# Antibody substitutions against a clostridial ferric uptake regulator

The target is the ferric uptake regulation protein from Clostridia.

Target sequence: MQTRGQKLTKQRLAIIRVLNESELPLTAEEIFLRVKEGNENTSLATVYRNLKNLVSAGLVVKSGLLDDKVQYRLQSAPHSHNLVCLGCHKVIQLSQCPLDCLTETIGQKEGFTVTEHRMELYGYCTDCGKKTAES

Starting antibody Fv, numbered sequentially along each chain: VH: QVQLQQPGAELVKPGASVRLSCKASGYTFTKYWIYWVRQRPGQGLQSIGGINPKNGATNFNERFKTKATLTVDKSSSIAYLQLNSLTSEDSAVYYCTRFKQNRLIRTYDYWGQGTLVTVSA VL: DIQMTQTTSSLSASLGDRVTISCRASQDIRAGANWYQQKPDGTVKLLIYYAQLVRSGVSSRFSGSGSGTDYSLTIKNLEQEDIATYFCQQYKSYPFTFGGGTKLEIK

Predicted structure:
């Protein structure tokens, strides 16, 4: 059984590699040229079609215009998982995502592909959490 | 050209602290997290933790949360790893590395040459 | 923590050989695997990411494959410069753990 990452075609993986190796967004024409440099047989039409699919899948985003041509980049990692202190209002970024497995399970159960999530938890840090009886 | 420069060696005494530096150049320092990786003699690679130079947020391997402190100096593009209460078990090579991530890919794409920390009396 | 296991810690081969280094994850990592090369002088570089994507500037003699829990790095036409220790790494969940390494020697 292949993982979900292994469902990506060779053509789409070539585009992902090109975009990952670039420090700047690229136009479809620039992507096409770099894919050809990597010995992947392709056409500009095929690049456009795969970019459309990658955008729809949430792996690529349109990132502005250069000379009236759309530029593309890889979608950023999913957003922050934050603890917000209600006392002092500081924000602590969690060191790992607590929801990765859960969002996967829910997605499968609901027939839904989860492409993003975020989580914010509100409460009190140790310094602000001096005994406040809530009973 | 992306470079991460580290001093080659540090000799320290047990119980002391040491602060290891990692000077970044050739890219926008605040765009990428810096991670630190330890390698004890004859052993493999072990992640310590990372820091986001943009806002100072950190991400630690739980094993190192009390041993290590991560900081950055944005103006000089330097990341720091401070190791506290050193023992001989902290003798190792310490690497800094640039962390690149997106929806699909997470890599340590550039590495410093490592700093050999030797803890001895 | 996700464990990464490289059962072969040391491997000896001849120039021109084809070698394969294996890595197994303790759970499905969905191709979230990288391979790193550590030269004898301690220099570390990324070779392969997302299980099979070869980094720009890395020799085409290197390739990666695998899915689920089983991953491998293949080096063909072995050259003297390939003497190194090779580490796999998972990045599905933090901490991003490494395999124990496979030291490649040329006889």
């Amino acid at each position: 059984m292949q993982t979900r990452g292994q469902k990506l075609t060779k053509q789409r993986l070539a585009i992902i590699r090109v975009l990952n190796e670039s420090e700047l967004p690229l136009t479809a024409e620039e992507i096409f040229l770099r894919v050809k440099e990597g010995n992947e047989n392709t056409s500009l039409a095929t690049v456009y079609r795969n970019l459309k699919n990658l955008v729809s899948a949430g792996l690529v985003v349109k990132s502005g215009l250069l000379d009236d041509k759309v530029q593309y980049r890889l979608q950023s990692a999913p957003h922050s998982h934050n603890l917000v202190c209600l006392g002092c209002h500081k924000v602590i970024q969690l060191s790992q995502c607590p929801l990765d497995c859960l969002t996967e399970t829910i997605g499968q159960k609901e027939g839904f592909t989860v492409t993003e999530h975020r989580m914010e938890l509100y409460g009190y840090c140790t310094d602000c959490g001096k005994k406040t009886a809530e009973s | 050209q992306v470079q991460l420069q580290q001093p080659g060696a540090e000799l320290v005494k047990p119980g002391a602290s040491v602060r290891l530096s990692c000077k970044a150049s050739g890219y926008t320092f605040t765009k990428y997290w810096i991670y630190w990786v330890r390698q004890r003699p004859g052993q493999g690679l072990q992640s310590i933790g990372g820091i986001n130079p943009k806002n100072g947020a950190t991400n630690f391997n739980e094993r190192f949360k009390t041993k290590a402190t991560l900081t950055v100096d944005k103006s000089s593009s330097i990341a720091y790893l401070q190791l506290n209460s050193l023992t001989s078990e902290d003798s190792a090579v310490y690497y800094c590395t640039r962390f690149k991530q997106n929806r699909l890919i997470r890599t340590y794409d550039y590495w410093g040459q490592g700093t050999l920390v030797t803890v001895s009396a | 923590d996700i464990q990464m296991t490289q059962t072969t810690s040391s491997l000896s081969a001849s120039l021109g050989d084809r070698v394969t280094i294996s890595c197994r994850a303790s759970q499905d990592i969905r191709a979230g695997a990288n391979w790193y090369q550590q030269k004898p002088d301690g220099t570390v570089k990324l070779l392969i990411y997302y299980a099979q994507l070869v980094r720009s500037g890395v020799s085409s003699r290197f390739s990666g494959s695998g899915s689920g829990t089983d991953y491998s790095l293949t080096i063909k036409n072995l050259e003297q410069e390939d003497i190194a220790t090779y580490f796999c790494q998972q990045y599905k969940s933090y901490p991003f753990t490494f395999g124990g390494g496979t030291k490649l020697e040329i006889k």

The structures are computed rather than measured, so every effect on binding is a prediction.

## Candidate 1

With heavy N102F + light R30G, the modelled interface deteriorates sharply, and the starting design remains the incumbent. Heavy Asn102, in CDR-H3, hydrogen-bonds to target Asn20 and rests against Leu74, whereas light Arg30 has no steady contact. The variant cannot be placed reliably. Replacing a small amide with a bulky ring that cannot make that bond is the likelier cause, though the substitutions are not separated.

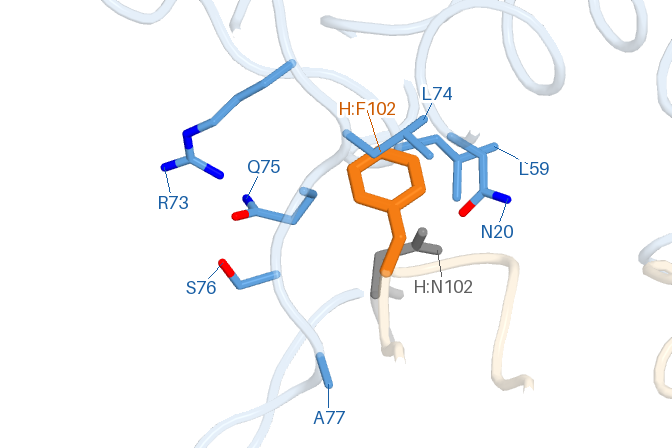
Heavy N102F overlaid on the earlier pose near target Asn20 and Leu74, with the old side chain gray, the new one orange and target residues blue. Each close-up shows one of several predicted models, with close polar atoms joined by dashes; some don't hold up in repeat predictions, and the text doesn't count them.

## Candidate 2

Light Y49S + S56D makes the modelled interface much worse and is discarded. Framework residue light Tyr49 packs against and hydrogen-bonds to Asn20 and Glu21 on a target helix, and light Ser56 also touches Glu21. No dependable pose emerges. Serine probably lacks the tyrosine's reach, while aspartate would bring a negative charge toward the target glutamate.

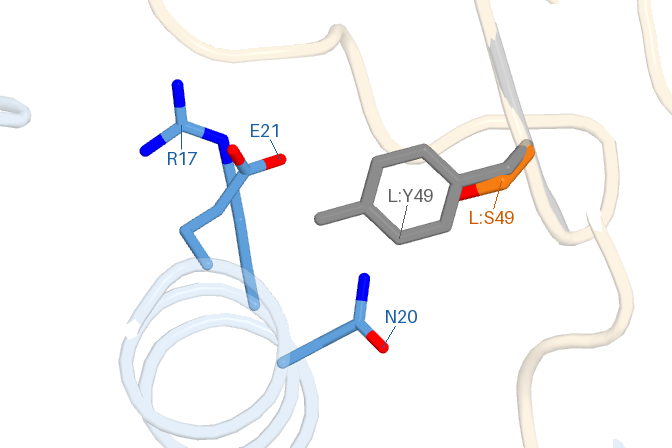
Light Y49S overlaid on the earlier pose, with target Arg17, Asn20 and Glu21.

## Candidate 3

The modelled interface deteriorates steeply under light Y49F + R55H, so the incumbent stays. Light Phe49 keeps the ring but loses both hydrogen bonds and only grazes target Arg17 and Asn20. Light position 55, in CDR-L2, makes marginal contact either way. The tyrosine hydroxyl appears to matter here, although losing the arginine could contribute.

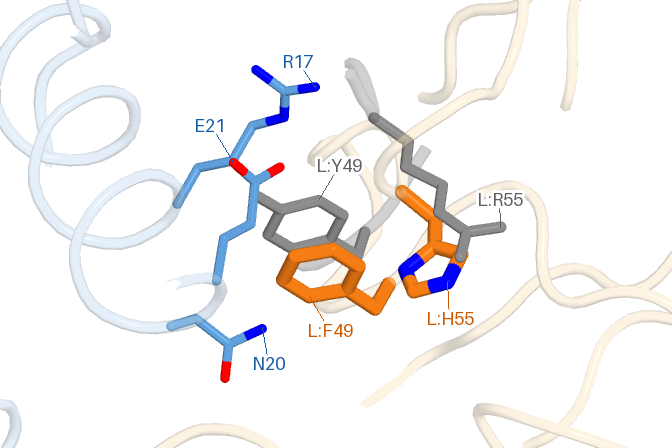
Light Y49F + R55H beside target Arg17, Asn20 and Glu21.

## Candidate 4

Heavy K31R + R103I + I105F improves the modelled interface and becomes the incumbent. Heavy Ile103 gives up the arginine's contacts with target Thr115 but keeps the packing on Leu59 and Gln75 and the backbone-to-backbone bond with Gln75. Heavy Ile105 packed only on target Asn20; phenylalanine also reaches Ile16 and Leu74. Heavy position 31 still just brushes target Glu23.

The pose shifts, and light Ser56 comes off target Glu21. Better coverage of a hydrophobic patch plausibly explains the gain, but no single substitution can claim it.

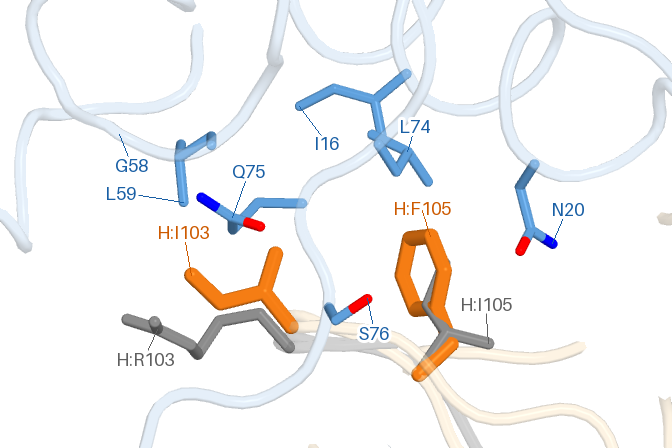
Heavy R103I + I105F near target Ile16, Leu59, Leu74 and Gln75, with the old binder overlaid on the new pose.

## Candidate 5

Combining heavy T107Y with light A31N + G32F + K92D improves the modelled interface, and all four are carried forward. Heavy Thr107 had no steady contact, but the longer tyrosine hydrogen-bonds to target Asn20. The three light positions make no lasting contact before or after.

As the pose shifts, light Tyr50 and Leu53 pack on target Leu8 and Arg17, respectively, while heavy Tyr32 and Arg98 lose their bonds to target Glu23. The new Asn20 bond may help, though it cannot be disentangled from this repositioning.

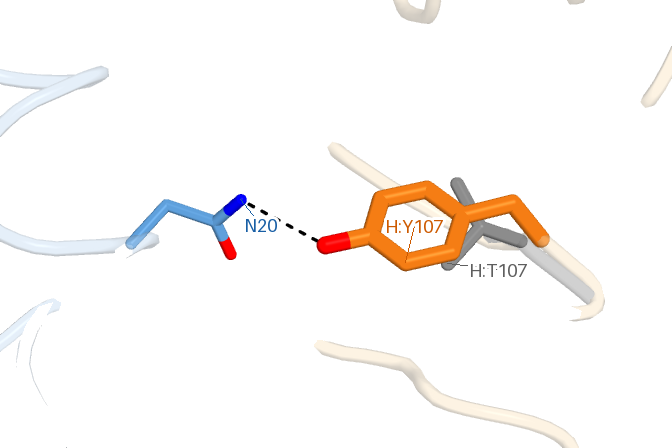
Heavy T107Y and target Asn20, with the old binder overlaid on the new pose.

## Candidate 6

Heavy K100Y + light Y49G + Y50W leaves the modelled interface about level and is not kept. Light Gly49 abandons target Asn20 and Glu21. However, heavy Tyr100 retains the lysine's bond to the Asn20 backbone and adds packing and further hydrogen bonding there. Light Trp50 extends the contact with target Leu8 and Leu13 to Ile16, and light Ser56 gains a bond to Glu21. These gains may compensate, so light Tyr49 is evidently replaceable in some surroundings.

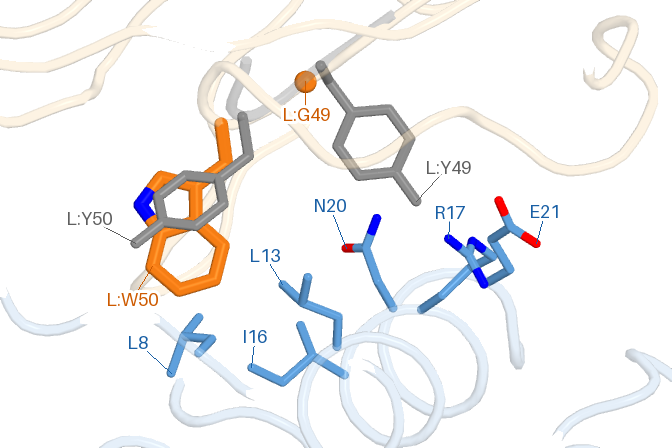
Light Y49G + Y50W beside target Leu8, Leu13, Ile16, Asn20 and Glu21.

## Candidate 7

With heavy N59H + Y107N and light Y50M + S56R, the modelled interface deteriorates, and the incumbent holds. Heavy Asn107 no longer reaches target Asn20, light Tyr49 loses its bond to that residue, and heavy His59 loosens from target Ser95. Light Met50 leaves target Leu8 and Leu13 for Met1 and Thr3, while light Arg56 sits near the like-charged target Arg34. Renewed heavy-chain bonds to target Glu23 apparently do not offset all this.

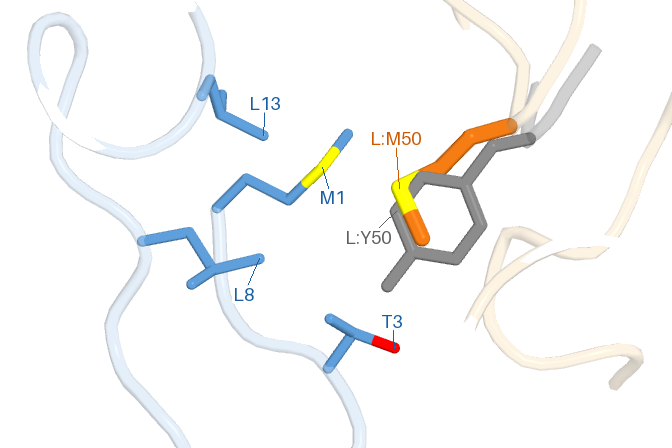
Light Y50M with target Met1, Thr3, Leu8 and Leu13.

## Candidate 8

Heavy A57S + N59Q makes no appreciable difference to the modelled interface and is set aside. In CDR-H2, heavy Ser57 packs on target Gln93, which alanine only skimmed, while heavy Gln59 has a weaker hold on target Ser95 than asparagine did. This looks like an even trade between minor contacts.

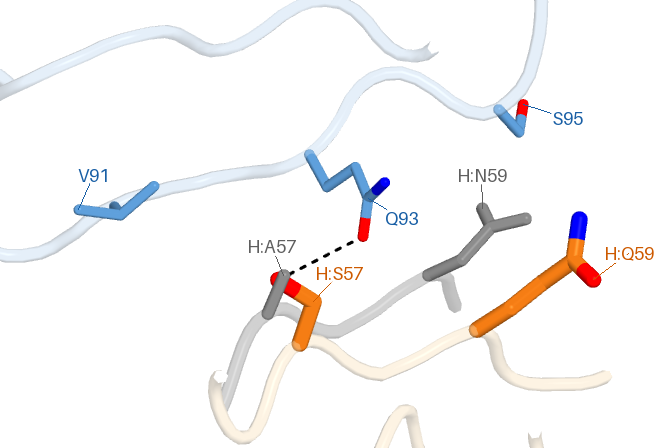
Heavy A57S + N59Q near target Val91, Gln93 and Ser95.

## Candidate 9

After light S93G + Y94L, the modelled interface is essentially unchanged, as is the incumbent. These CDR-L3 positions lose a glancing contact with target Gln96 and packing on Ser95, and heavy Asn59 also leaves Ser95. That target loop therefore seems to contribute little.

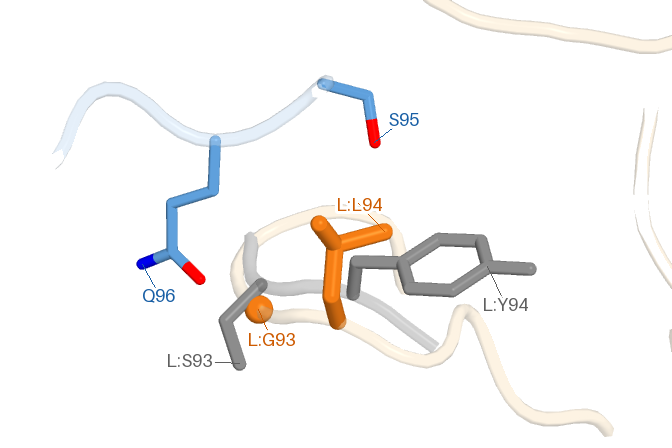
Light S93G + Y94L near target Ser95 and Gln96.

## Candidate 10

Heavy I103T + F105W + light Y50D causes a large deterioration in the modelled interface and is dropped. No convincing pose remains, and all three positions had been packing against hydrophobic target residues. Threonine offers less nonpolar surface to target Leu59, tryptophan may crowd Ile16 and Leu74, and aspartate puts a charge beside Leu8 and Leu13. Any of these could be responsible.

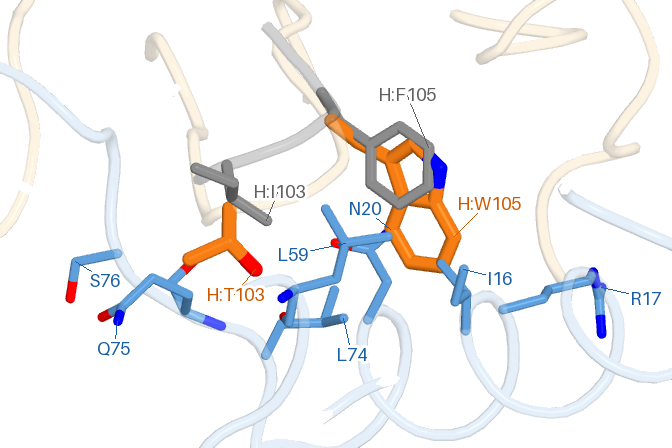
Heavy I103T + F105W overlaid on the earlier pose, near target Ile16, Leu59, Leu74 and Gln75.

## Candidate 11

The modelled interface improves with heavy R106K + light R30G, giving a new incumbent. Heavy position 106 has no steady contact either way, and light position 30 merely goes from brushing target Gln2 to brushing Arg4. The gains lie nearby: target Arg4 now packs against light Phe32, forms a salt bridge with light Asp92 and makes a backbone hydrogen bond with light Asp28.

Removing a large positive side chain from CDR-L1 may let the target arginine approach, though heavy R106K could also contribute. The same light substitution was in candidate 1, which casts further suspicion on heavy N102F there.

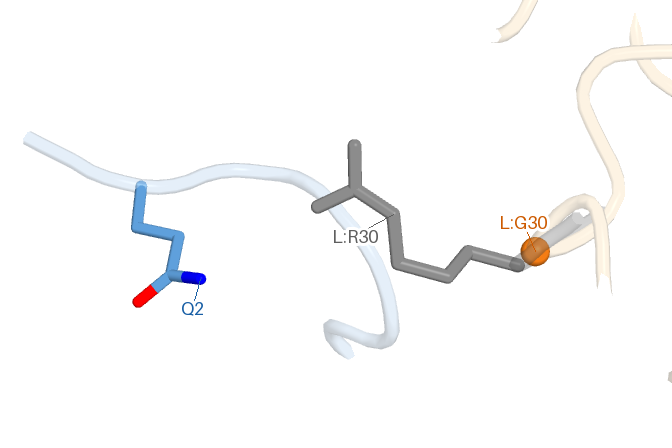
Light R30G beside target Gln2.

## Candidate 12

Light G30W + F32H + Y50H + L53F worsens the modelled interface and is not retained. Light His32 scarcely meets target Arg4, light Asp28 loses its backbone bond to it, and light Trp30 only grazes Gln2. Light His50 trades target Leu13 for Met1, and light Phe53 packs on Met1 and Arg17. The added contacts at the target's N-terminus seem a poor exchange for the hold on Arg4 and Leu13.

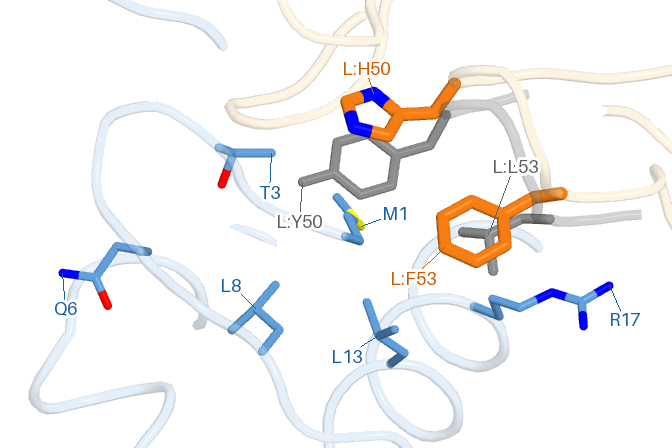
Light Y50H + L53F near target Met1, Leu13 and Arg17.

## Candidate 13

With heavy Q101E + light V54Y, the modelled interface holds roughly steady, so neither is adopted. Heavy Glu101 packs on target Ala77 as glutamine did. Light Tyr54 keeps the backbone bond to target Arg17, which needs no particular side chain, and adds packing. Light Arg55 gains a salt bridge to target Glu21, but heavy Asn102 loses contact with Leu74, perhaps cancelling the benefit.

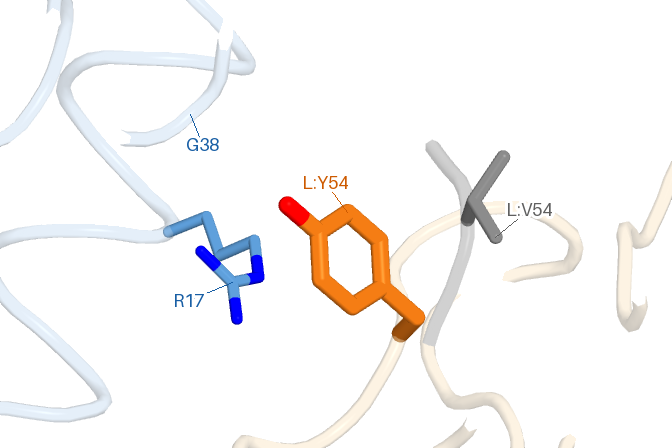
Light V54Y with target Arg17 and Gly38.

## Candidate 14

Heavy A57G + light F96L has little effect on the modelled interface, and the incumbent stands. Without its methyl group, heavy position 57 leaves target Val91 and only skims Asn82. Light position 96 has no steady contact in either form. As in candidate 8, heavy position 57 appears tolerant of small residues.

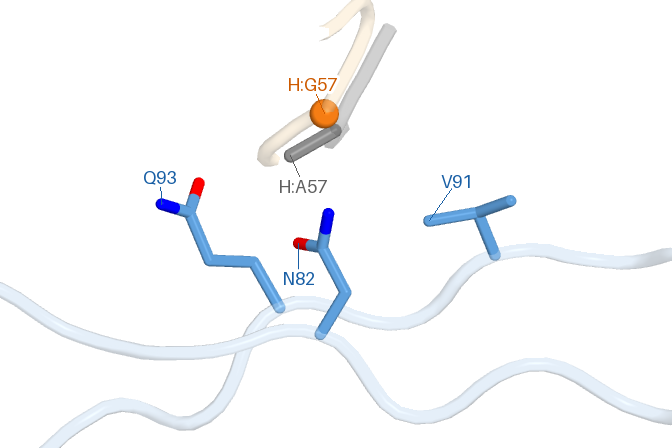
Heavy A57G near target Asn82, Val91 and Gln93.

## Candidate 15

Heavy L104D + light D92E brings a severe deterioration of the modelled interface and is discarded. Heavy Leu104 packs among target Thr3, Ile16 and Leu59, and the variant has no trustworthy pose. Burying a carboxylate in that largely nonpolar site is the probable cost. Light Glu92 keeps the charge that pairs with target Arg4, although its extra length might disturb the geometry.

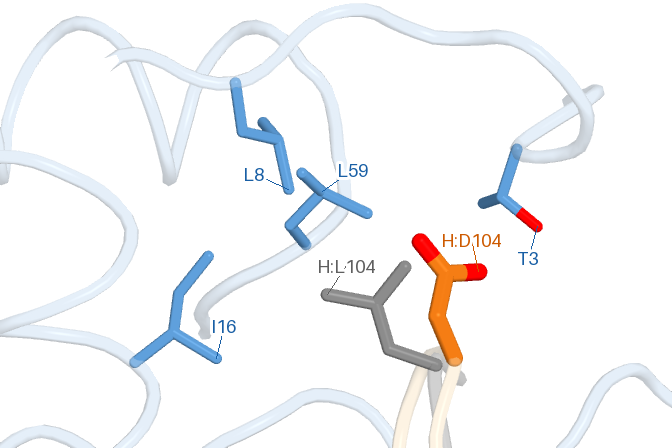
Heavy L104D overlaid on the earlier pose, among target Thr3, Leu8, Ile16 and Leu59.

## Candidate 16

Under heavy I103T + F105I + light D92Y, the modelled interface deteriorates greatly, leaving the incumbent in place. Heavy Thr103 retains target Gln75, backbone bond included, but loses Thr3, Leu59 and Pro78. Heavy Ile105 keeps target Asn20 and loses Ile16 and Leu74. Light Tyr92 cannot make the salt bridge, and in the shifted pose light Asp28 and Phe32 also lose their hold on target Arg4. The backbone bond seems insufficient once both the hydrophobic packing and the charge pair are weakened.

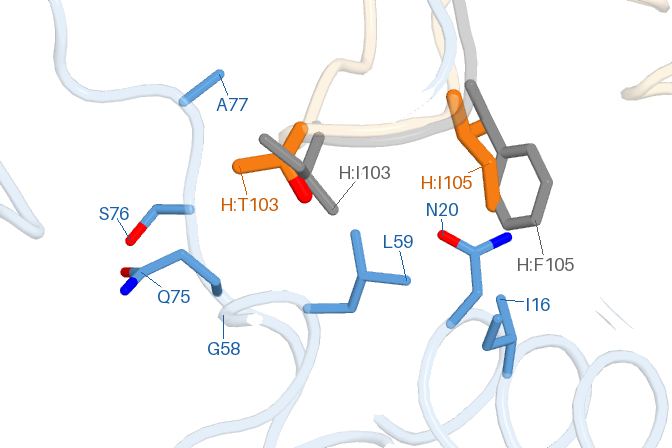
Heavy I103T + F105I near target Ile16, Asn20, Leu59 and Gln75.

## Candidate 17

Heavy N55L + light Q52R + D92S produces a poorer modelled interface and is not carried forward. The pose shifts, with heavy Leu55 packing on target Ser95 and Gln96, where asparagine had skimmed Asn82 and Val91. Light Arg52 makes firmer contact with target Leu13 than glutamine did. Light Ser92, however, loses target Arg4, and the backbone bond from light Asp28 goes too. The loss around Arg4 probably outweighs the new packing.

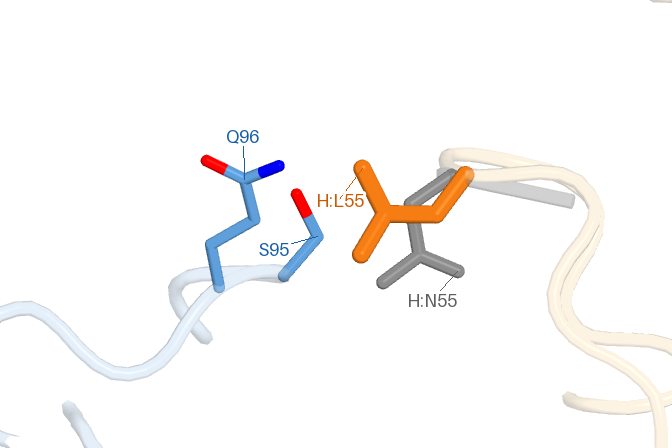
Heavy N55L near target Ser95 and Gln96, with the old binder overlaid on the new pose.

## The resulting design

Candidate 11 is the best overall, with a confidently modelled interface that is far better than the starting one. It carries heavy K31R + R103I + I105F + R106K + T107Y and light R30G + A31N + G32F + K92D.

Final sequences: VH: QVQLQQPGAELVKPGASVRLSCKASGYTFTRYWIYWVRQRPGQGLQSIGGINPKNGATNFNERFKTKATLTVDKSSSIAYLQLNSLTSEDSAVYYCTRFKQNILFKYYDYWGQGTLVTVSA VL: DIQMTQTTSSLSASLGDRVTISCRASQDIGNFANWYQQKPDGTVKLLIYYAQLVRSGVSSRFSGSGSGTDYSLTIKNLEQEDIATYFCQQYDSYPFTFGGGTKLEIK

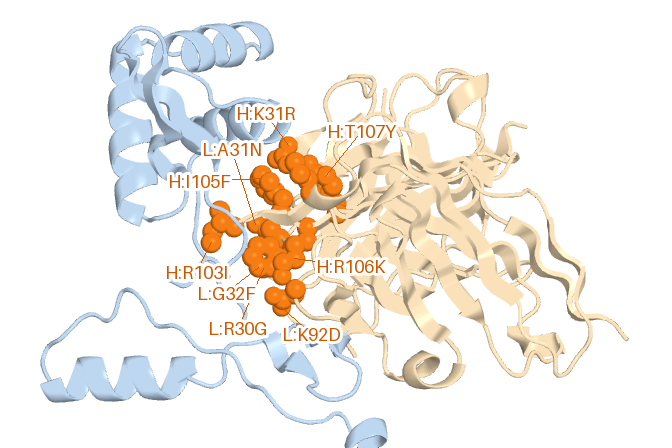
The whole final complex, with the target pale blue, the binder pale orange and the side chains that differ from the start as orange spheres.

## What the predictions favor

Because substitutions came in groups, these preferences are inferences. The predictions favor a hydrophobic CDR-H3 segment, heavy Ile103, Leu104 and Phe105, covering target Ile16, Leu59 and Leu74 and pairing with the Gln75 backbone. Target Asn20 wants hydrogen-bonding partners, supplied by heavy Lys100, Asn102 and Tyr107 and by light Tyr49, which also holds Glu21. Target Leu13 suits a large aromatic at light 50. Target Arg4 suits an acidic, aromatic cradle of light Asp28, Phe32 and Asp92, with glycine leaving room at light 30.

Contacts around target Val91 to Gln96 appear secondary. Avoid polar or charged residues on the hydrophobic patch, a bulky ring at heavy 102, tryptophan or isoleucine at heavy 105, removing the light Tyr49 hydroxyl without compensation, and giving up the charge at light 92.